# Designing a minibinder against a DUF1801 protein

The target is a DUF1801 domain-containing protein from Alphaproteobacteria.

Target sequence: MAYEAKTKATEVEVDAFVAGSAKPEDGALLCALMHRVSGLEPKMWGPSIVGFGSRTYDLAGGKQGETLAMGFAPRKGALVLYLAHATGWEQRLARLGKHSTGKGCLYINKLADVDANVLEELLRAAWAARETAAV

Starting binder: SEEERKLRRKKNLLSRAIAKFKARADDVVDAVKKGSISEEEARRQFKSLANYLYNIILLYERIKEDERRLAQ

Here is the predicted structure of the unmutated complex.
């Protein structure tokens, strides 16, 4: 469970948020890639997370929460990717290029640092596993 | 309109990404010509450029999709 947004959508439009972010070019490229993988339009999850799709999960007391299925945050130091950890996660990371991981998130300083085909593999596997794997 | 503003933002970001690609490509070509990087490093840099260009093409394709929708 990587993230739970306070709201499903915000008044901030995704393209405007990305354009004003710390990583506008890479953010736009990543939006296009995640759109290609998911077939969905992005929406804002909280103040700074661009998300594609959603999934529900169980909470205490029989309640359910909702979170993004796949997404990213364009931070000053890195793109933070929120991806389900599908089978083969470690093998794909070994081929990806420069990255780091922490608290279930994948960190990429810039898209030029990584193999585009391996990144798309990671995204497609994460998308396919979005209902069953940890984010 | 708001849809036209969104499209203009994407086009502006595409142009900036292309400029970054060109600048990096020029740097790699210069380094190869000067012999200041190894053959192995040059291959890594060209692969990185190709990967970046692939993502630029995806953004370009998304822009063409948006243009079709606006043209009705």
């Amino acid at each position: 469970m990587a993230y739970e947004a306070k709201t499903k959508a915000t008044e901030v439009e995704v393209d405007a948020f990305v354009a004003g972010s710390a990583k506008p070019e890479d953010g736009a490229l990543l939006c296009a890639l995640m759109h290609r993988v998911s077939g969905l339009e992005p929406k804002m999850w909280g103040p700074s997370i661009v998300g594609f799709g959603s999934r529900t999960y169980d909470l205490a007391g029989g309640k359910q929460g909702e979170t993004l299925a796949m997404g990213f945050a364009p931070r000053k130091g890195a793109l933070v990717l929120y991806l389900a950890h599908a089978t083969g996660w470690e093998q794909r990371l070994a081929r990806l290029g420069k990255h780091s991981t922490g608290k279930g998130c994948l960190y990429i300083n810039k898209l030029a640092d990584v193999d585009a085909n391996v990144l798309e593999e990671l995204l497609r596997a994460a998308w396919a596993a979005r209902e069953t794997a940890a984010v | 309109s708001e849809e036209e503003r969104k499209l203009r933002r994407k086009k502006n970001l595409l142009s900036r990404a292309i400029a970054k690609f060109k600048a990096r490509a020029d740097d790699v070509v210069d380094a190869v010509k000067k012999g200041s990087i190894s053959e192995e490093e040059a291959r890594r840099q060209f692969k990185s450029l190709a990967n970046y260009l692939y993502n630029i093409i995806l953004l370009y394709e998304r822009i063409k999709e948006d243009e079709r929708r606006l043209a009705q």

Every structure and effect described here is computed rather than measured.

## L13W and R62N

Is the L13W/R62N mutant predicted to strengthen or weaken binding?

Result: Predicted to weaken it greatly, so the parent sequence stays. Binder Leu13 originally nestles among target Ala19, Pro24 and Ala28, while binder Arg62 pairs with target Glu41. The mutant cannot be placed reliably. Tryptophan may be too bulky, and neutral asparagine cannot form a salt bridge.

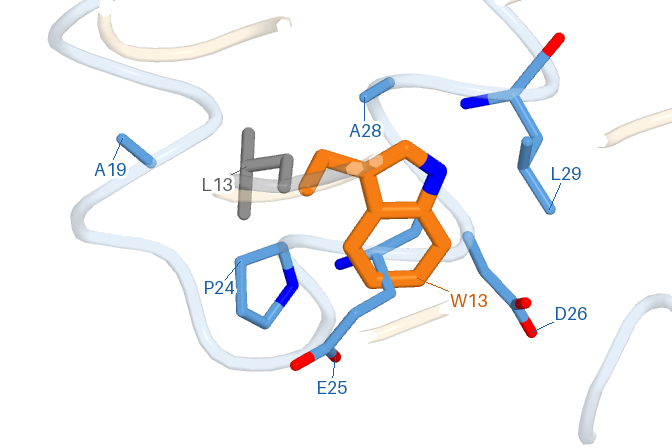
L13W overlaid on the parent pose, with the old side chain gray, the new orange, and target residues including Ala19, Pro24 and Ala28 blue. Only one of the repeated predictions is pictured each time, with dashes for its possible hydrogen bonds; the text goes by what most predictions agree on, which may be fewer bonds.

## K20H, L58F and E65A

Which is predicted to bind more tightly, K20H/L58F/E65A or the parent sequence?

Result: The parent sequence, by far. The mutant has no dependable placement. Histidine probably sacrifices binder Lys20's salt bridge to target Glu25, and phenylalanine may crowd target Leu33 and Arg36. Binder Glu65 has little contact to lose.

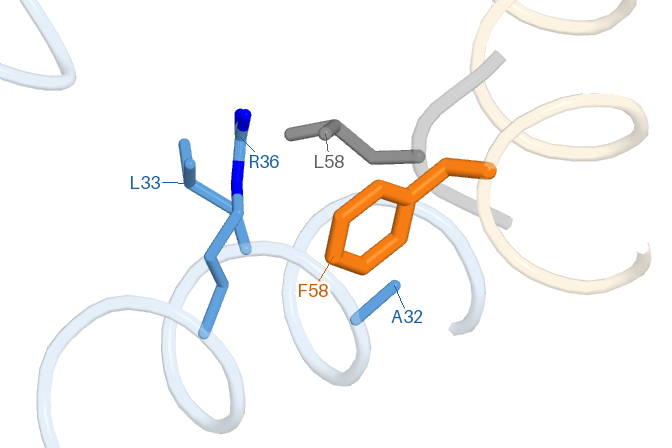
L58F beside target Ala32, Leu33 and Arg36.

## K10R and R62E

Is K10R/R62E expected to enhance or reduce affinity?

Result: Expected to reduce it, so neither change stays. Binder Arg10 only grazes target Asp15, the lysine's salt-bridge partner. Binder Glu62 hydrogen-bonds to target His35 but loses the pairing with Glu41. Both lost bridges may contribute.

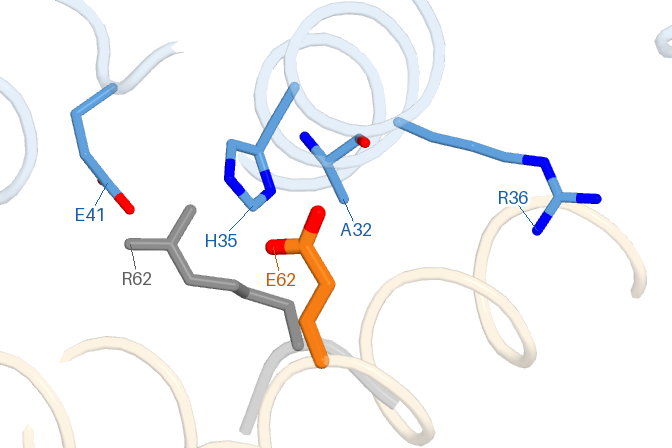
R62E near target Ala32, His35 and Glu41.

## K20M, I56V and L59H

Is K20M/I56V/L59H predicted to strengthen or weaken binding?

Result: Predicted to weaken it sharply; the mutant is dropped. Its placement is uncertain, but methionine cannot replace binder Lys20's charge beside target Glu25. Polar histidine may suit target Leu29 and Ala32 less than binder Leu59 does. The original binder Ile56 merely brushes the target.

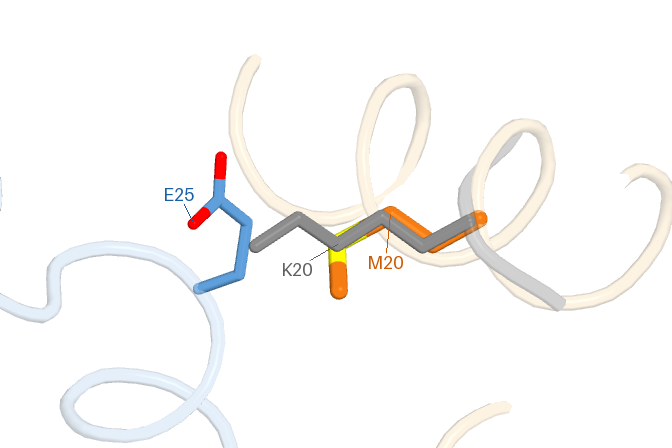
K20M overlaid on the parent pose beside target Glu25.

## E2R and R62Y

Compare E2R/R62Y with the parent sequence: which has tighter predicted binding?

Result: The mutant, by far, and it becomes the parent sequence. Binder Tyr62 lies against target Ala32, His35 and Glu41, replacing the Glu41 salt bridge with a hydrogen bond. Binder Arg2 reaches target Val12, while binder Lys10 loses its bridge to target Asp15. Broader ring packing and a positive charge near this acidic surface may both help.

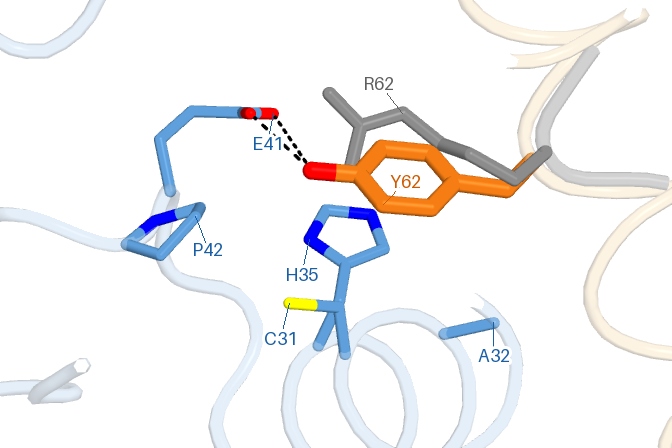
R62Y among target Ala32, His35 and Glu41.

## K6N, R9H and L58E

Is K6N/R9H/L58E expected to enhance or reduce affinity?

Result: Expected to reduce it greatly; the parent sequence stays. No reliable complex emerges. Binder Lys6 and Arg9 normally meet target Asp15, so replacing them probably removes charge attraction. Binder Glu58 would also put a charge against nonpolar target Leu33.

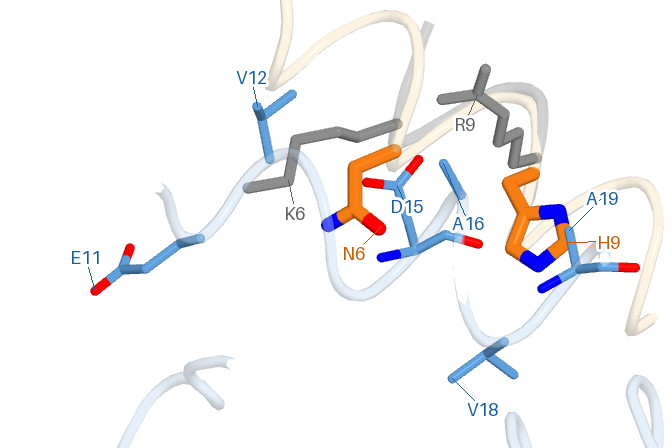
K6N and R9H overlaid on the parent pose near target Asp15 and Ala16.

## R2E, N12E and Y62R

Is R2E/N12E/Y62R predicted to strengthen or weaken binding?

Result: Predicted to weaken it greatly, so it is discarded. Binder Arg62 regains its bridge to target Glu41 but loses the contact with Ala32, and binder Glu2 and Glu12 make no lasting contacts. This supports the binder's Arg2/Tyr62 combination without separating their contributions.

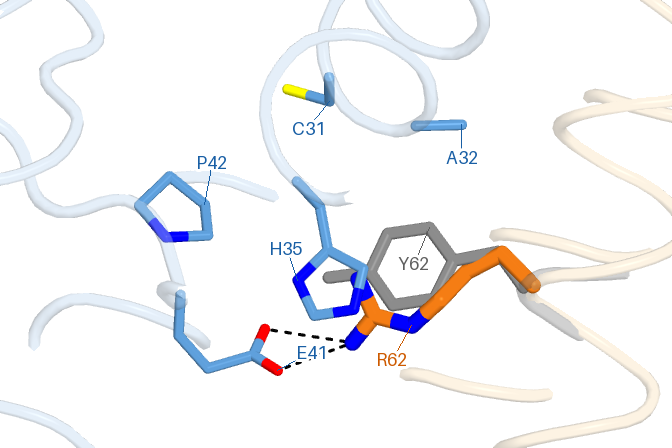
Y62R beside target Ala32, His35 and Glu41.

## R24P, L58R and E65D

Which is modelled to bind more tightly, R24P/L58R/E65D or the parent sequence?

Result: The parent sequence, which is retained. Binder Arg58 loses leucine's contact with target Leu33 and sits beside the similarly charged Arg36. The shorter binder Asp65 loses glutamate's hydrogen bond to target His35. Proline may also disturb the binder's first helix.

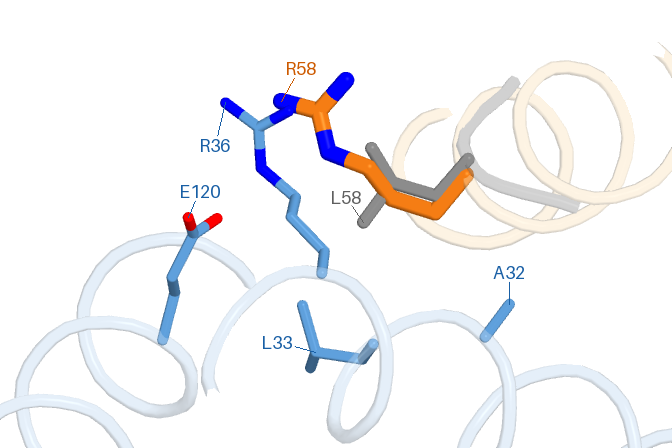
L58R near target Leu33 and Arg36.

## K6H, N51R and Y62R

Is K6H/N51R/Y62R expected to enhance or reduce affinity?

Result: Expected to reduce it sharply; no change is kept. The binding geometry is unresolved. Possible costs include binder Lys6's contact with target Asp15, binder Asn51's hydrogen bond to the target Ala116 backbone, and the tyrosine's packing.

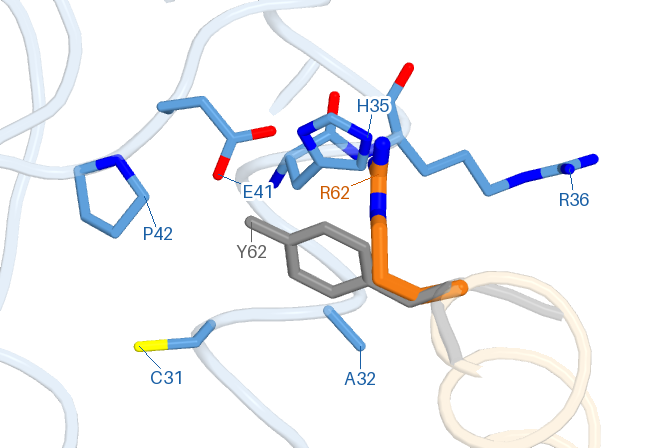
Y62R overlaid on the parent pose near target Ala32, His35 and Glu41.

## K6R and Y54R

Is K6R/Y54R predicted to strengthen or weaken binding?

Result: Neither; predicted binding stays about the same, and the parent sequence remains. Binder Arg6 gains salt bridges to target Asp15 and Glu41. Binder Arg54 replaces a hydrogen bond to target Glu120 with a salt bridge but approaches target Arg36, whose repulsion may offset the gains.

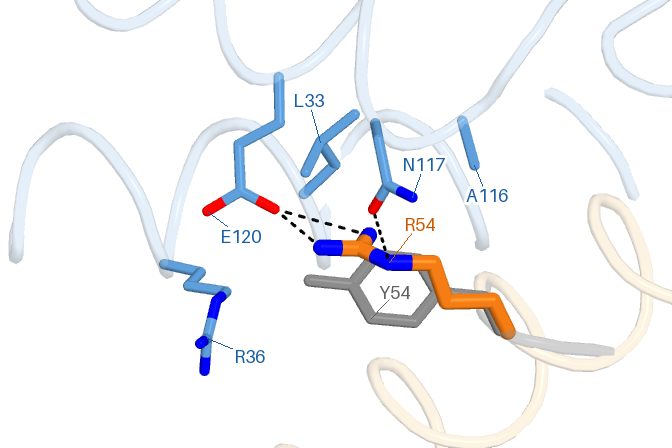
Y54R among target Arg36, Ala116, Asn117 and Glu120.

## L13I, K20L and L59I

Compare L13I/K20L/L59I with the parent sequence: which has tighter predicted binding?

Result: The parent sequence, by a wide margin. The mutant finds no convincing fit. Binder Leu20 cannot pair with target Glu25, and isoleucine, which branches near the backbone, may fit poorly where the binder's leucines cover target Ala28 and Leu29.

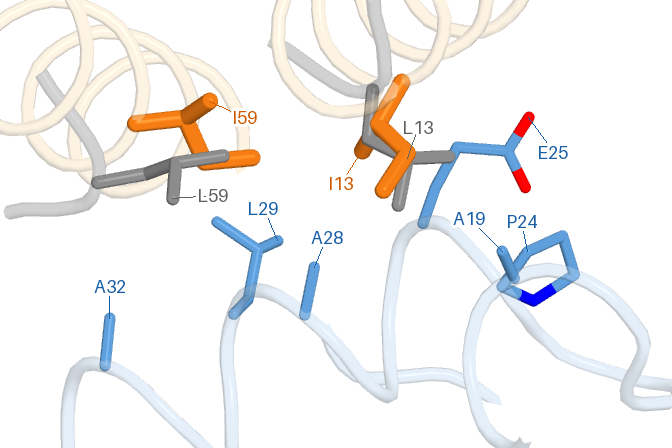
L13I and L59I near target Pro24, Ala28, Leu29 and Ala32.

## K20I and Y52F

Is K20I/Y52F expected to enhance or reduce affinity?

Result: Expected to reduce it greatly; both changes are dropped. The binder docks differently, its position 20 moving from target Glu25 to Ala9 and Val12, and its position 52 from target Leu29 to Glu13. Losing lysine's charge or tyrosine's hydroxyl may unsettle the original arrangement.

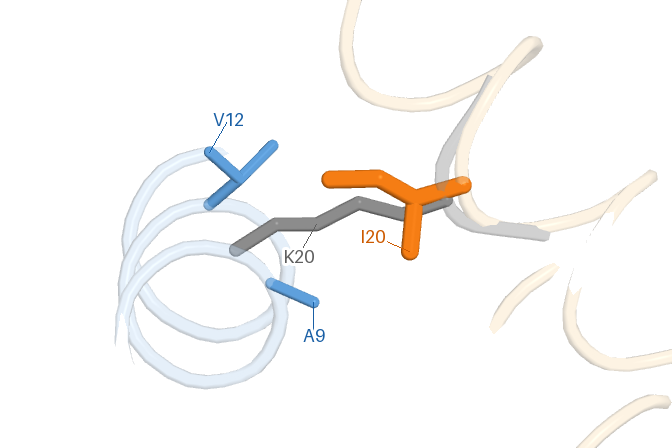
K20I near target Ala9 and Val12, with the parent overlaid on the new pose.

## N51I, L58Y and Y62R

Is N51I/L58Y/Y62R predicted to strengthen or weaken binding?

Result: Predicted to weaken it severely; the parent sequence stays. The mutant has no trustworthy placement. Binder Ile51 lacks the amide that bonds to target Ala116, binder Tyr58 may crowd target Leu33, and binder position 62 loses its ring.

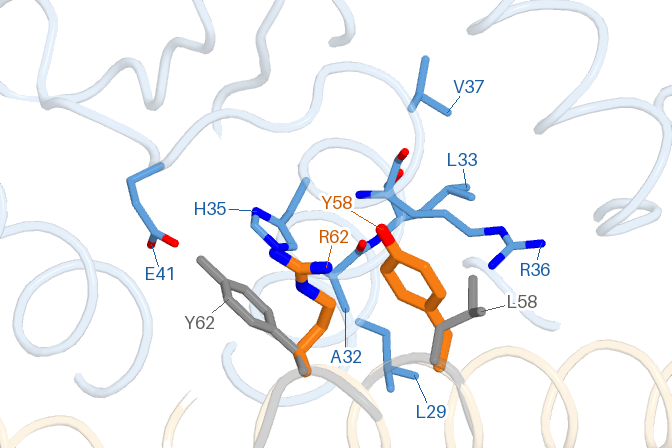
Y62R and L58Y overlaid on the parent pose near target Leu33, His35, Arg36 and Glu41.

## L13N and Y52L

Which is predicted to bind more tightly, L13N/Y52L or the parent sequence?

Result: The parent sequence, by far. Where the mutant sits is unclear. Polar asparagine probably suits target Ala19, Pro24 and Ala28 poorly, and binder Leu52 may cover target Leu29 less well than tyrosine.

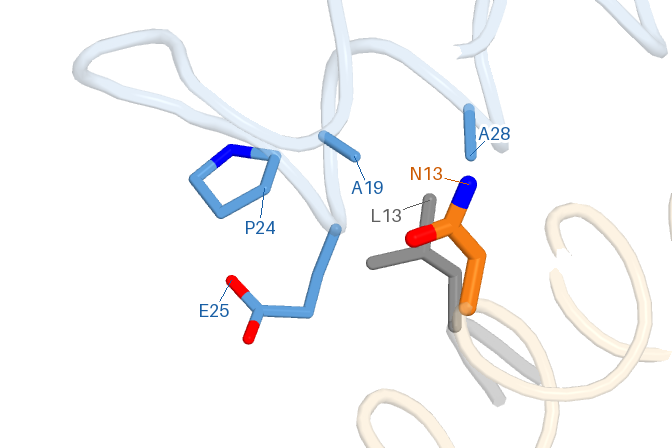
L13N beside target Ala19, Pro24 and Ala28.

## Y62E and R69K

Is Y62E/R69K expected to enhance or reduce affinity?

Result: Expected to reduce it greatly, so neither change stays. Of tyrosine's partners, binder Glu62 keeps only target Ala32, and binder Lys69 loses arginine's bridge to target Glu41. That acidic residue may now repel the binder.

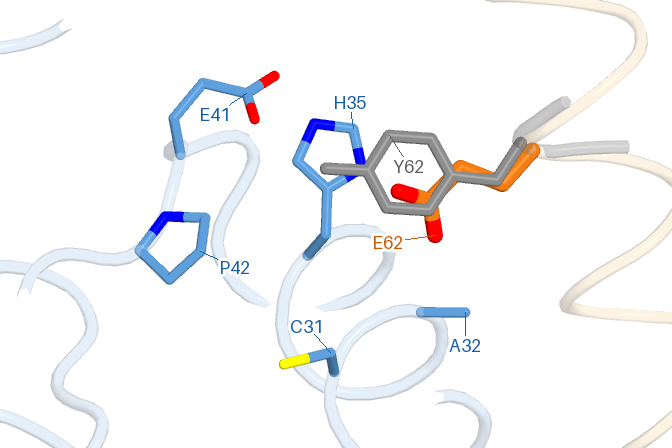
Y62E near target Ala32, His35 and Glu41.

## R9D, L13D and Y62F

Is R9D/L13D/Y62F predicted to strengthen or weaken binding?

Result: Predicted to weaken it; the mutant is set aside. The binder relocates: its Asp9 loses steady contact, its Asp13 pairs with target Lys63, and its Phe62 meets target Trp45, Ile49, Thr67 and Leu68. The aspartates probably suit the old site near target Asp15 and Ala19 poorly, so the tyrosine hydroxyl's value remains unknown.

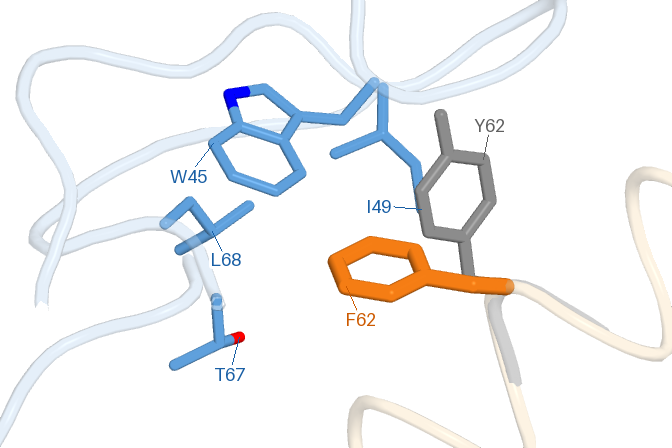
Y62F near target Trp45, Ile49, Thr67 and Leu68, with the parent overlaid on the new pose.

## N55H, L58V and L59F

Compare N55H/L58V/L59F with the parent sequence: which has tighter predicted binding?

Result: The mutant, which becomes the parent sequence. Each position keeps its partners, while binder His55 adds target Leu111 and Ala116, binder Val58 adds target Ala32, and binder Phe59 adds target Ala28. Two larger side chains beside a smaller one may together cover this nonpolar surface better.

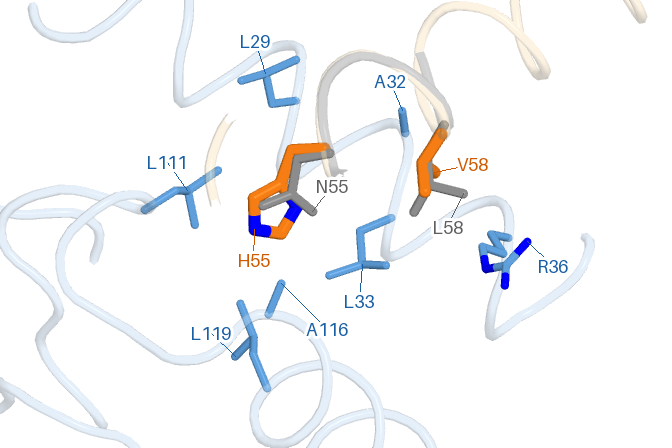
N55H and L58V among target Leu29, Ala32, Leu33, Leu111 and Ala116.

## What the target wants from a binder

The best design carries E2R, N55H, L58V, L59F and R62Y. Its interface is confidently modelled, with predicted binding far better than the starting binder's.

Final binder: SREERKLRRKKNLLSRAIAKFKARADDVVDAVKKGSISEEEARRQFKSLANYLYHIIVFYEYIKEDERRLAQ

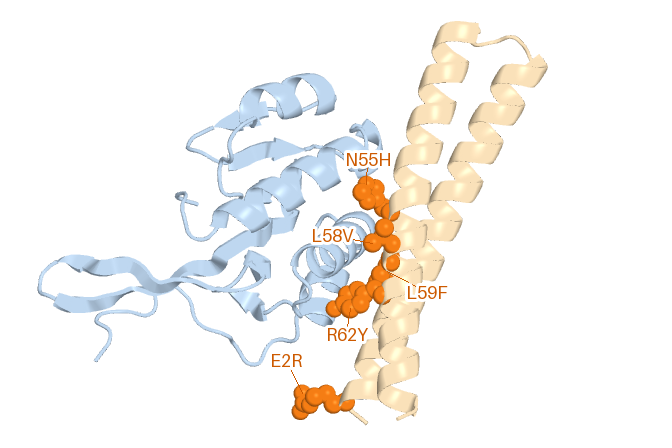
The final complex, with the target pale blue, the binder pale orange and changed side chains as orange spheres.

The predictions favor close packing around target Ala28, Leu29, Ala32 and Leu33: leucine at binder position 13, rings at 52, 55 and 59, and a compact nonpolar residue at 58. Binder Tyr62 extends that packing and hydrogen-bonds to target Glu41.

Around this core, they favor positive side chains at binder positions 2, 6 and 9 facing target Glu13 and Asp15, at 16 and 20 facing target Glu25, and at 69 facing target Glu41. Binder Ser48, Asn51, Tyr54 and Glu65 supply hydrogen bonds.

Because every mutant combines changes, these preferences are inferences. The predictions disfavor replacing binder Leu13 or Lys20, putting bulky or charged residues at binder position 58, and putting an acid at 62.